# Mutating a helical minibinder against a bacterial ABM domain-containing protein

The binder covered a patch of β-strands on its target, a bacterial ABM domain-containing protein. That surface mixes hydrophobic side chains with charged ones, and the 87-residue minibinder met it mainly with its second and fourth helices.

Target sequence: MYSRNVSFKLKAKSAAEFTKILEGEVIPLLRRQRGFDDAISFIAPERNEAVTISLWNKKEDAETYNQKTYPEILRALSRVIEGTPKVETFEVGNSTSHQIAASAVGC

Starting binder: SRPIRLAREMFRRAENARSRSEAARIIQRYARRFLRLELNRRQAREIFDELQRLARRSSSPRSRKLRIFIYGVYTLMMMAIEERERQ

Co-folded model of the target and the binder:
């Protein structure tokens, strides 16, 4: 299992619209992707920050999503985010001793 | 310590939640509490390590996803810490 963590800096007062786009457009699109398992978002409106975690069955599925679909998601979010979101990926298994280390896997 | 006790409380409540959605809401609520405490890097790492230990030992069917939600909490804390250090 493979995790993709995306950190967003939001435009001022954009947390509500970010949430609307996330729930109405982004999550439904993720659910249609091959190998998508689950996602959660953490939103800190007072800091204009958000973190979205998505889970994928295989590394290859997350890489395909990153290449083919994620640019569309960035376009959908473009009016509510600042700059380029930071993407970190890591493998999730039954052992956690080595799973904290994030790696920039072409994603 | 108080942040560690709070982390254990979060995990216990999320583990015992009636649904995945309720567990997610619990974790989201506690993430905001951690942000208000303005923890440093060491404290954030200690919370992360403790939560991962709890998730690894849990027999709950939910434990796999809790491990992942914990990464989200940690990431949010680290974003706040990095911002403060730039100032």

All structures and binding changes here were computed from predicted interfaces, and none was measured. Every mutation was made in the binder, on the current lead, which began as the starting sequence.

## 1. Q28→N

Q28, on helix 2, lay against target I40 and F42 and hydrogen-bonded to the backbone of target S41. Q28→N was predicted to be unfavorable for binding. The asparagine only grazed F42, and the binder shifted. One methylene shorter, it probably could not reach the backbone.

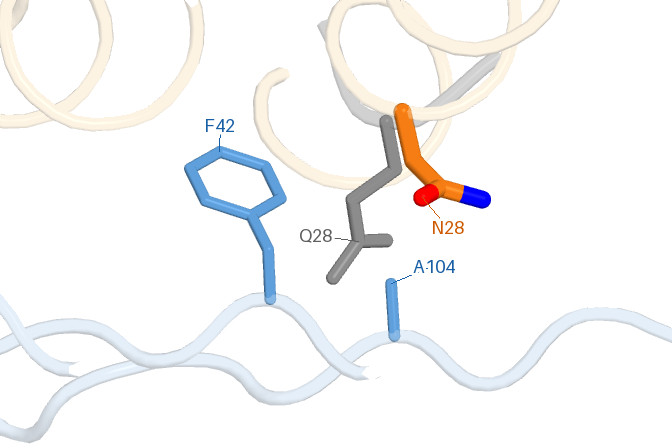
Q28→N near target F42 and A104, with the old binder laid onto the new pose (old side chain gray, new orange, target residues blue). The close-ups each come from a single predicted structure, whose polar contacts are dashed; the text goes by what most predictions agree on, which may be fewer bonds.

## 2. R64→Q

R64, on helix 4, just brushed target M1. The computed effect of R64→Q on binding was neutral. The glutamine found no lasting partner, and the arginine apparently had contributed little in this pose.

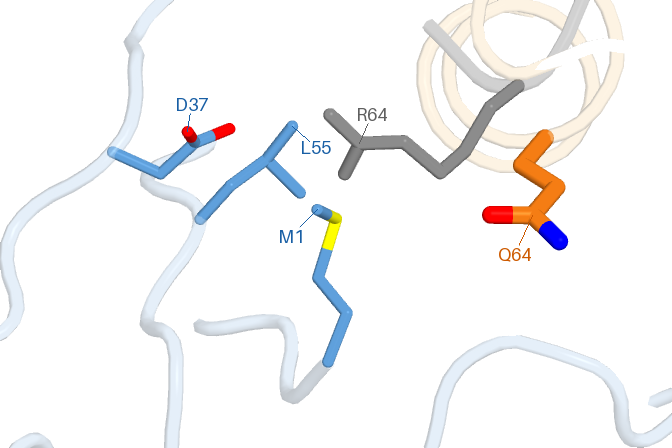
R64→Q with target M1, D37 and L55.

## 3. F69→L

F69, on helix 4, rested on target I40. With F69→L, the complex was expected to be far less stable. No reliable pose emerged, so the contacts cannot explain the loss, but leucine may fill the space over I40 less well than a broad ring.

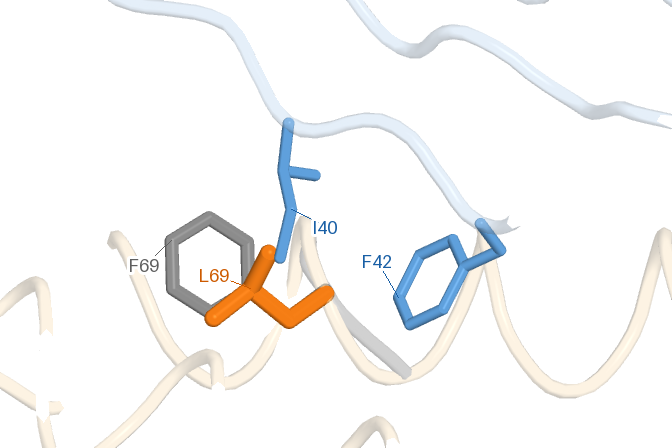
F69→L laid onto the earlier pose, beside target I40 and F42.

## 4. A31→D + M79→E

A31, on helix 2, touched target F42, and M79, on helix 4, lay along target S7 and E49. Carrying A31→D + M79→E, the binder was predicted to bind far worse than the current lead. Its placement was uncertain. An acid beside an aromatic ring and another facing a glutamate are both plausible liabilities, but they were not tested separately.

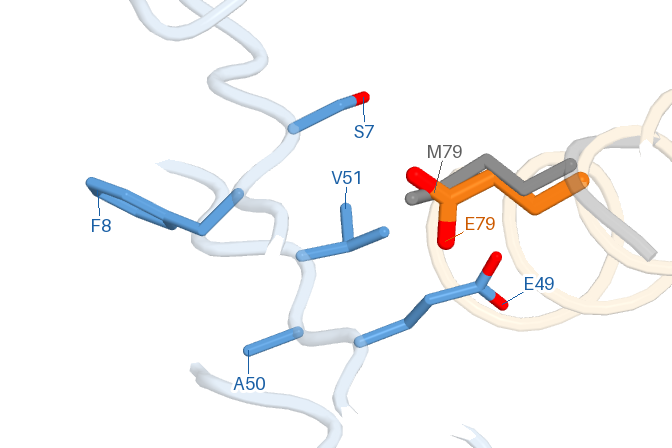
M79→E laid onto the earlier pose, near target S7, E49 and V51.

## 5. E83→I

E83, late in helix 4, made glancing contact with target R47. Against the current lead, E83→I ranked far lower for predicted binding. The isoleucine settled against target E49, and binder L35 gained a backbone hydrogen bond to R47. Those gains don't explain the drop, though losing a negative charge near R47 might.

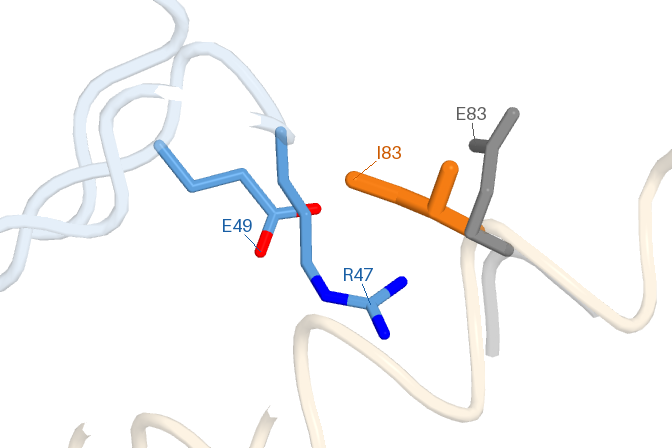
E83→I with target R47 and E49.

## 6. Q52→N + F69→P

Q52, on helix 3, skimmed target T96, while F69 covered target I40. In the model, Q52→N + F69→P looked like a much weaker binder. It had no dependable pose. Proline removes the ring and tends to break helices, making it the likelier cause, although Q52→N was never tried alone.

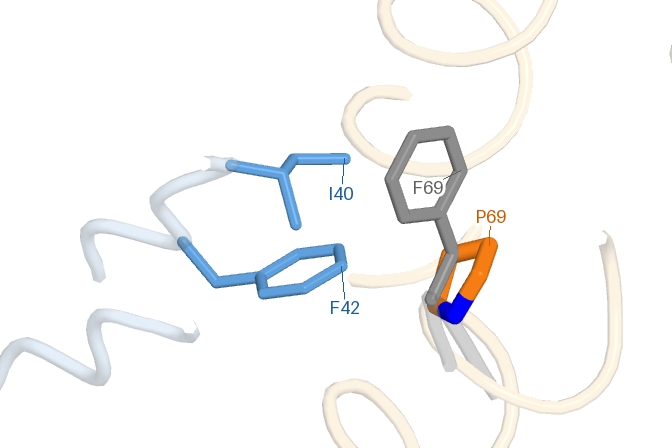
F69→P with target I40 and F42.

## 7. I68→R

I68, on helix 4, sat among target I53, L55 and V92. I68→R was predicted to be highly unfavorable for binding. The binder could not be placed with confidence, probably because a long, charged side chain suits this hydrophobic cluster poorly.

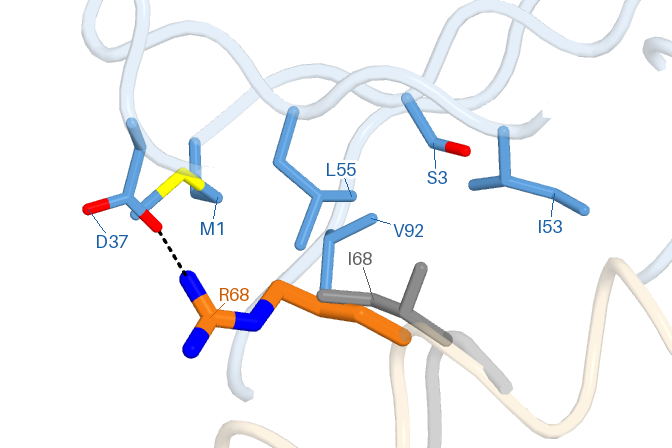
I68→R with target residues including I53, L55 and V92.

## 8. A31→M

A31 offered only a methyl group to target F42. For A31→M, the computed effect on binding was unfavorable. The methionine made no stable contact, the pose moved, and binder K65 lost its salt bridge to target D38. There seems to have been little room here.

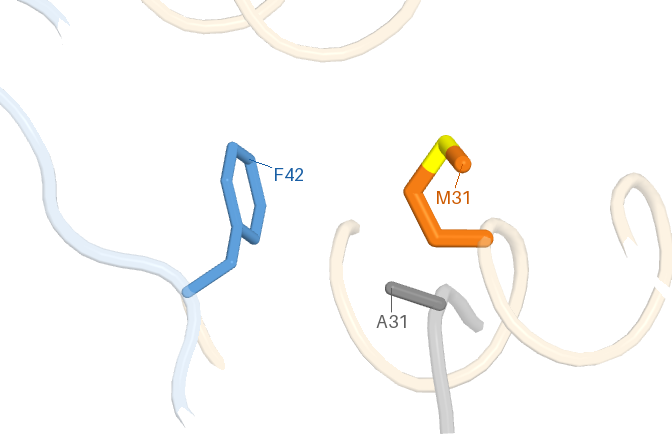
A31→M beside target F42.

## 9. Y71→G + M79→W

Y71, on helix 4, contacted target F90, Q99 and I100 and hydrogen-bonded to the Q99 backbone. M79 met target S7 and E49. With Y71→G + M79→W, the modelled complex was less stable.

Glycine gave up the tyrosine's contacts. Tryptophan kept the methionine's and added target V51, but the pose shifted and binder T75 lost V51. Either a helix loosened by glycine or crowding by tryptophan could be responsible.

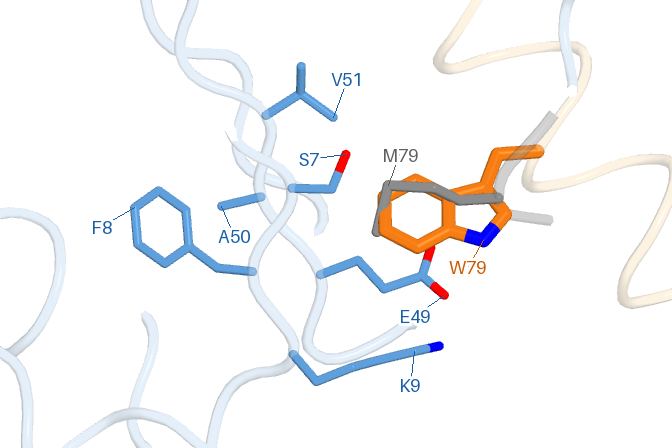
M79→W with target residues including S7, E49 and V51.

## 10. I68→L

I68 was still nestled against target I53, L55 and V92. Carrying I68→L, the binder was expected to bind much like the current lead, which stayed in place. Leucine kept L55 and V92 but lost I53, suggesting that similar hydrophobic bulk served about equally well.

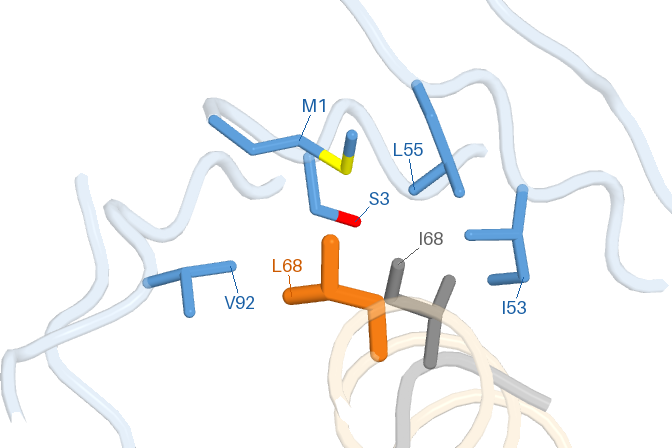
I68→L with target residues including I53, L55 and V92.

## 11. F69→Y + Y71→H

F69 leaned on target I40, and Y71 reached target F90, Q99 and I100. F69→Y + Y71→H ranked higher for predicted binding and became the current lead.

Y69 kept I40 and added a hydrogen bond to target D38, while H71 only grazed target N5. A ring tipped with a hydroxyl plausibly suits a spot where a hydrophobic residue borders an acid. Neither mutation was tested alone, so the credit belongs to the pair.

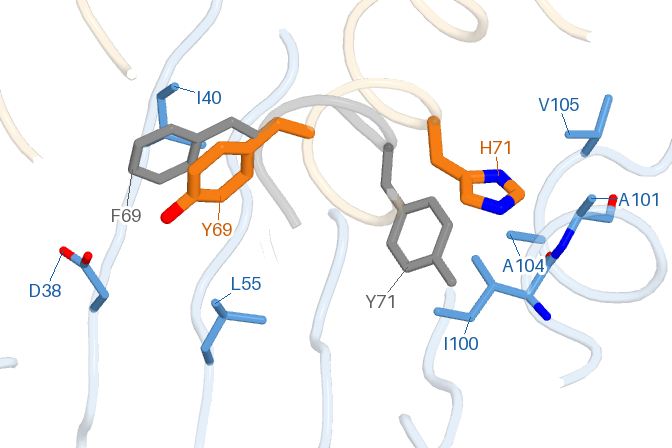
F69→Y + Y71→H with target residues including D38, I40, L55 and I100.

## 12. I68→A

In the new lead, I68 pressed against target S3, I53, L55, F90 and V92. Modelled with the target, I68→A appeared to be a much stronger binder, and it was carried forward as the current lead.

Alanine touched the same residues only lightly, but binder Y69 now reached target I53, and binder A31 regained its contact with target F42. The bulkier side chain may have propped the helix away from the sheet. Removing direct contacts can help if the neighbors then fit better.

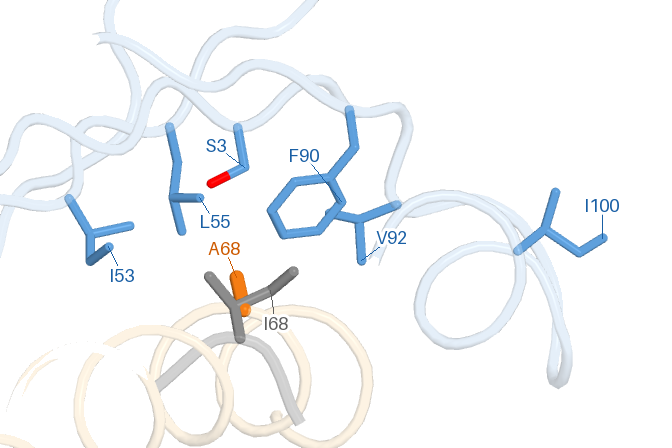
I68→A with target residues including S3, I53, L55, F90 and V92.

## 13. I27→V

I27, on helix 2, lay against target F42. I27→V was predicted to be neutral for binding and was not kept. Valine still reached F42, which was apparently enough. Binder Y69 lost target I53 and L55 without an evident penalty, so those contacts are unlikely to be the whole explanation for the gain in design 12.

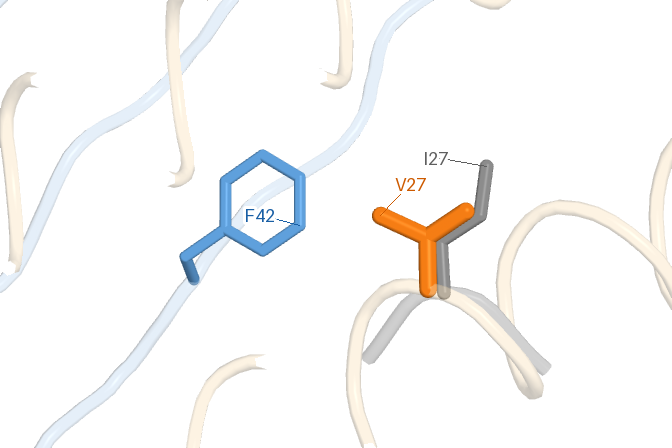
I27→V beside target F42.

## 14. F48→L + A68→N

F48, on helix 3, had no persistent target contact in the current lead, and A68 lightly touched the cluster around target L55. The computed effect of F48→L + A68→N was strongly unfavorable.

L48 stayed clear of the target, while N68 pushed against target L55, F90 and V92. Burying a larger, polar amide there was probably costly, though F48→L may also have disturbed the binder's own fold.

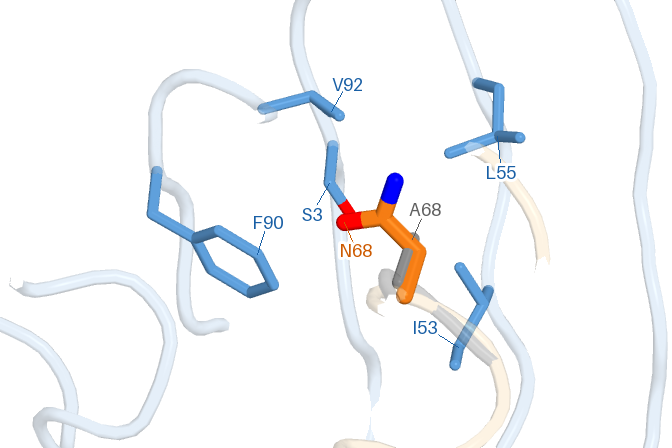
A68→N with target S3, I53, L55, F90 and V92.

## 15. K65→F

K65, on helix 4, formed salt bridges with target D37 and D38 and lay along target L55. With K65→F, the complex was expected to be less stable. The ring merely brushed target M1 and L55, and the lost charge pairing is the likely reason for the decline.

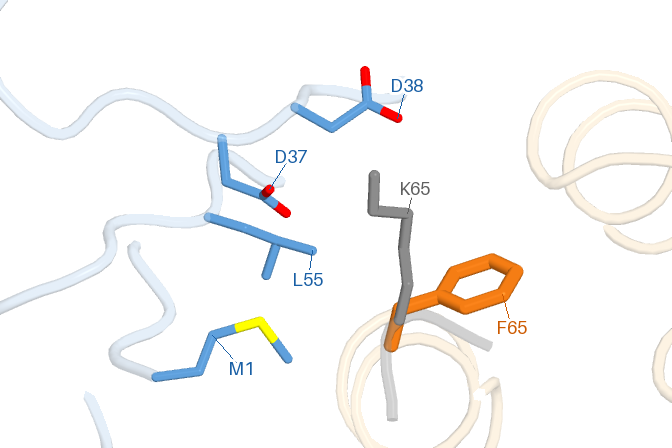
K65→F with target M1, D37, D38 and L55.

## 16. S21→R + G72→A

S21, on helix 2, had no regular partner, and G72, on helix 4, hovered over target N5, F42, V51 and I53. Carrying S21→R + G72→A, the binder was predicted to bind far worse than the current lead.

R21 came close to target R31, a like charge. A72 met target F42, while binder A31 lost it. Repulsion, a methyl group wedged into a tight spot, or both could account for the result.

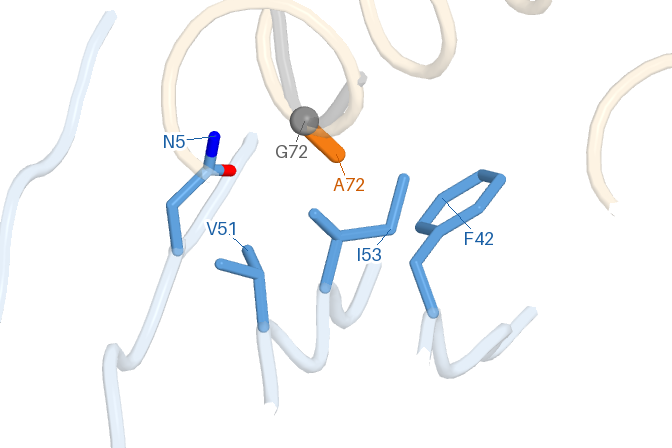
G72→A with target N5, F42, V51 and I53.

## 17. K65→Y

K65 still paired with target D37 and D38 and contacted target L55. Compared with the current lead, K65→Y ranked lower for predicted binding. Tyrosine only skimmed L55, and its hydroxyl did not replace the salt bridges. Together with the phenylalanine result, this points to a preference for positive charge.

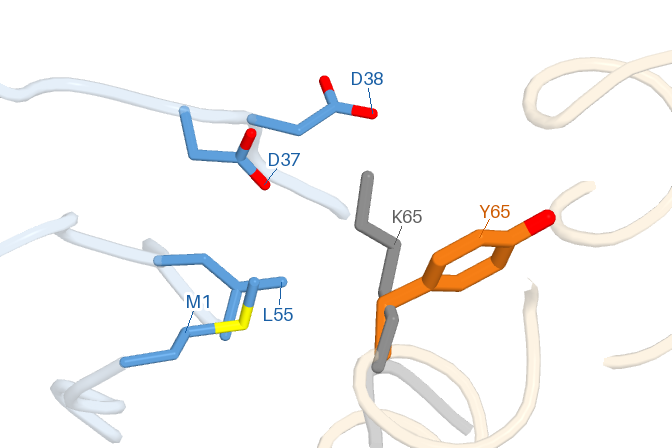
K65→Y with target M1, D37, D38 and L55.

## What this target wants from a binder

The best binder was design 12, carrying I68→A + F69→Y + Y71→H. It had a confidently modelled interface and was predicted to bind far better than the starting sequence.

Final binder: SRPIRLAREMFRRAENARSRSEAARIIQRYARRFLRLELNRRQAREIFDELQRLARRSSSPRSRKLRAYIHGVYTLMMMAIEERERQ

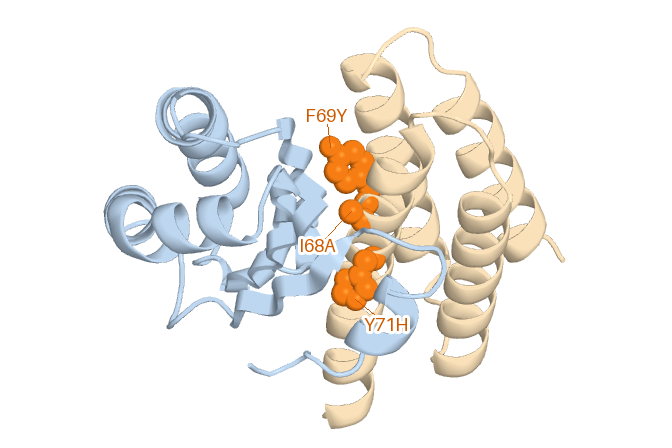
The whole final complex, with the target pale blue, the binder pale orange and the side chains that differ from the start as orange spheres.

On helix 4, the predictions favor a small nonpolar residue at 68, an aromatic ring at 69 over target I40, I53 and L55, and lysine at 65 facing target D37 and D38. Y69 was only tested alongside H71, and its hydrogen bond to D38 did not persist in the final model. Binder V73, T75 and L76 covered target F42 and V51 but were never varied.

On helix 2, they favor close packing around target I40 and F42, with isoleucine or valine at 27, alanine at 31, and glutamine at 28 to reach the target S41 backbone.

The predictions argue against arginine at 68, leucine at 69, aromatics at 65, methionine at 31 and isoleucine in place of E83. Evidence against asparagine at 68, proline at 69, acids at 31 and 79, arginine at 21 and alanine at 72 is less certain, because each came with a second mutation.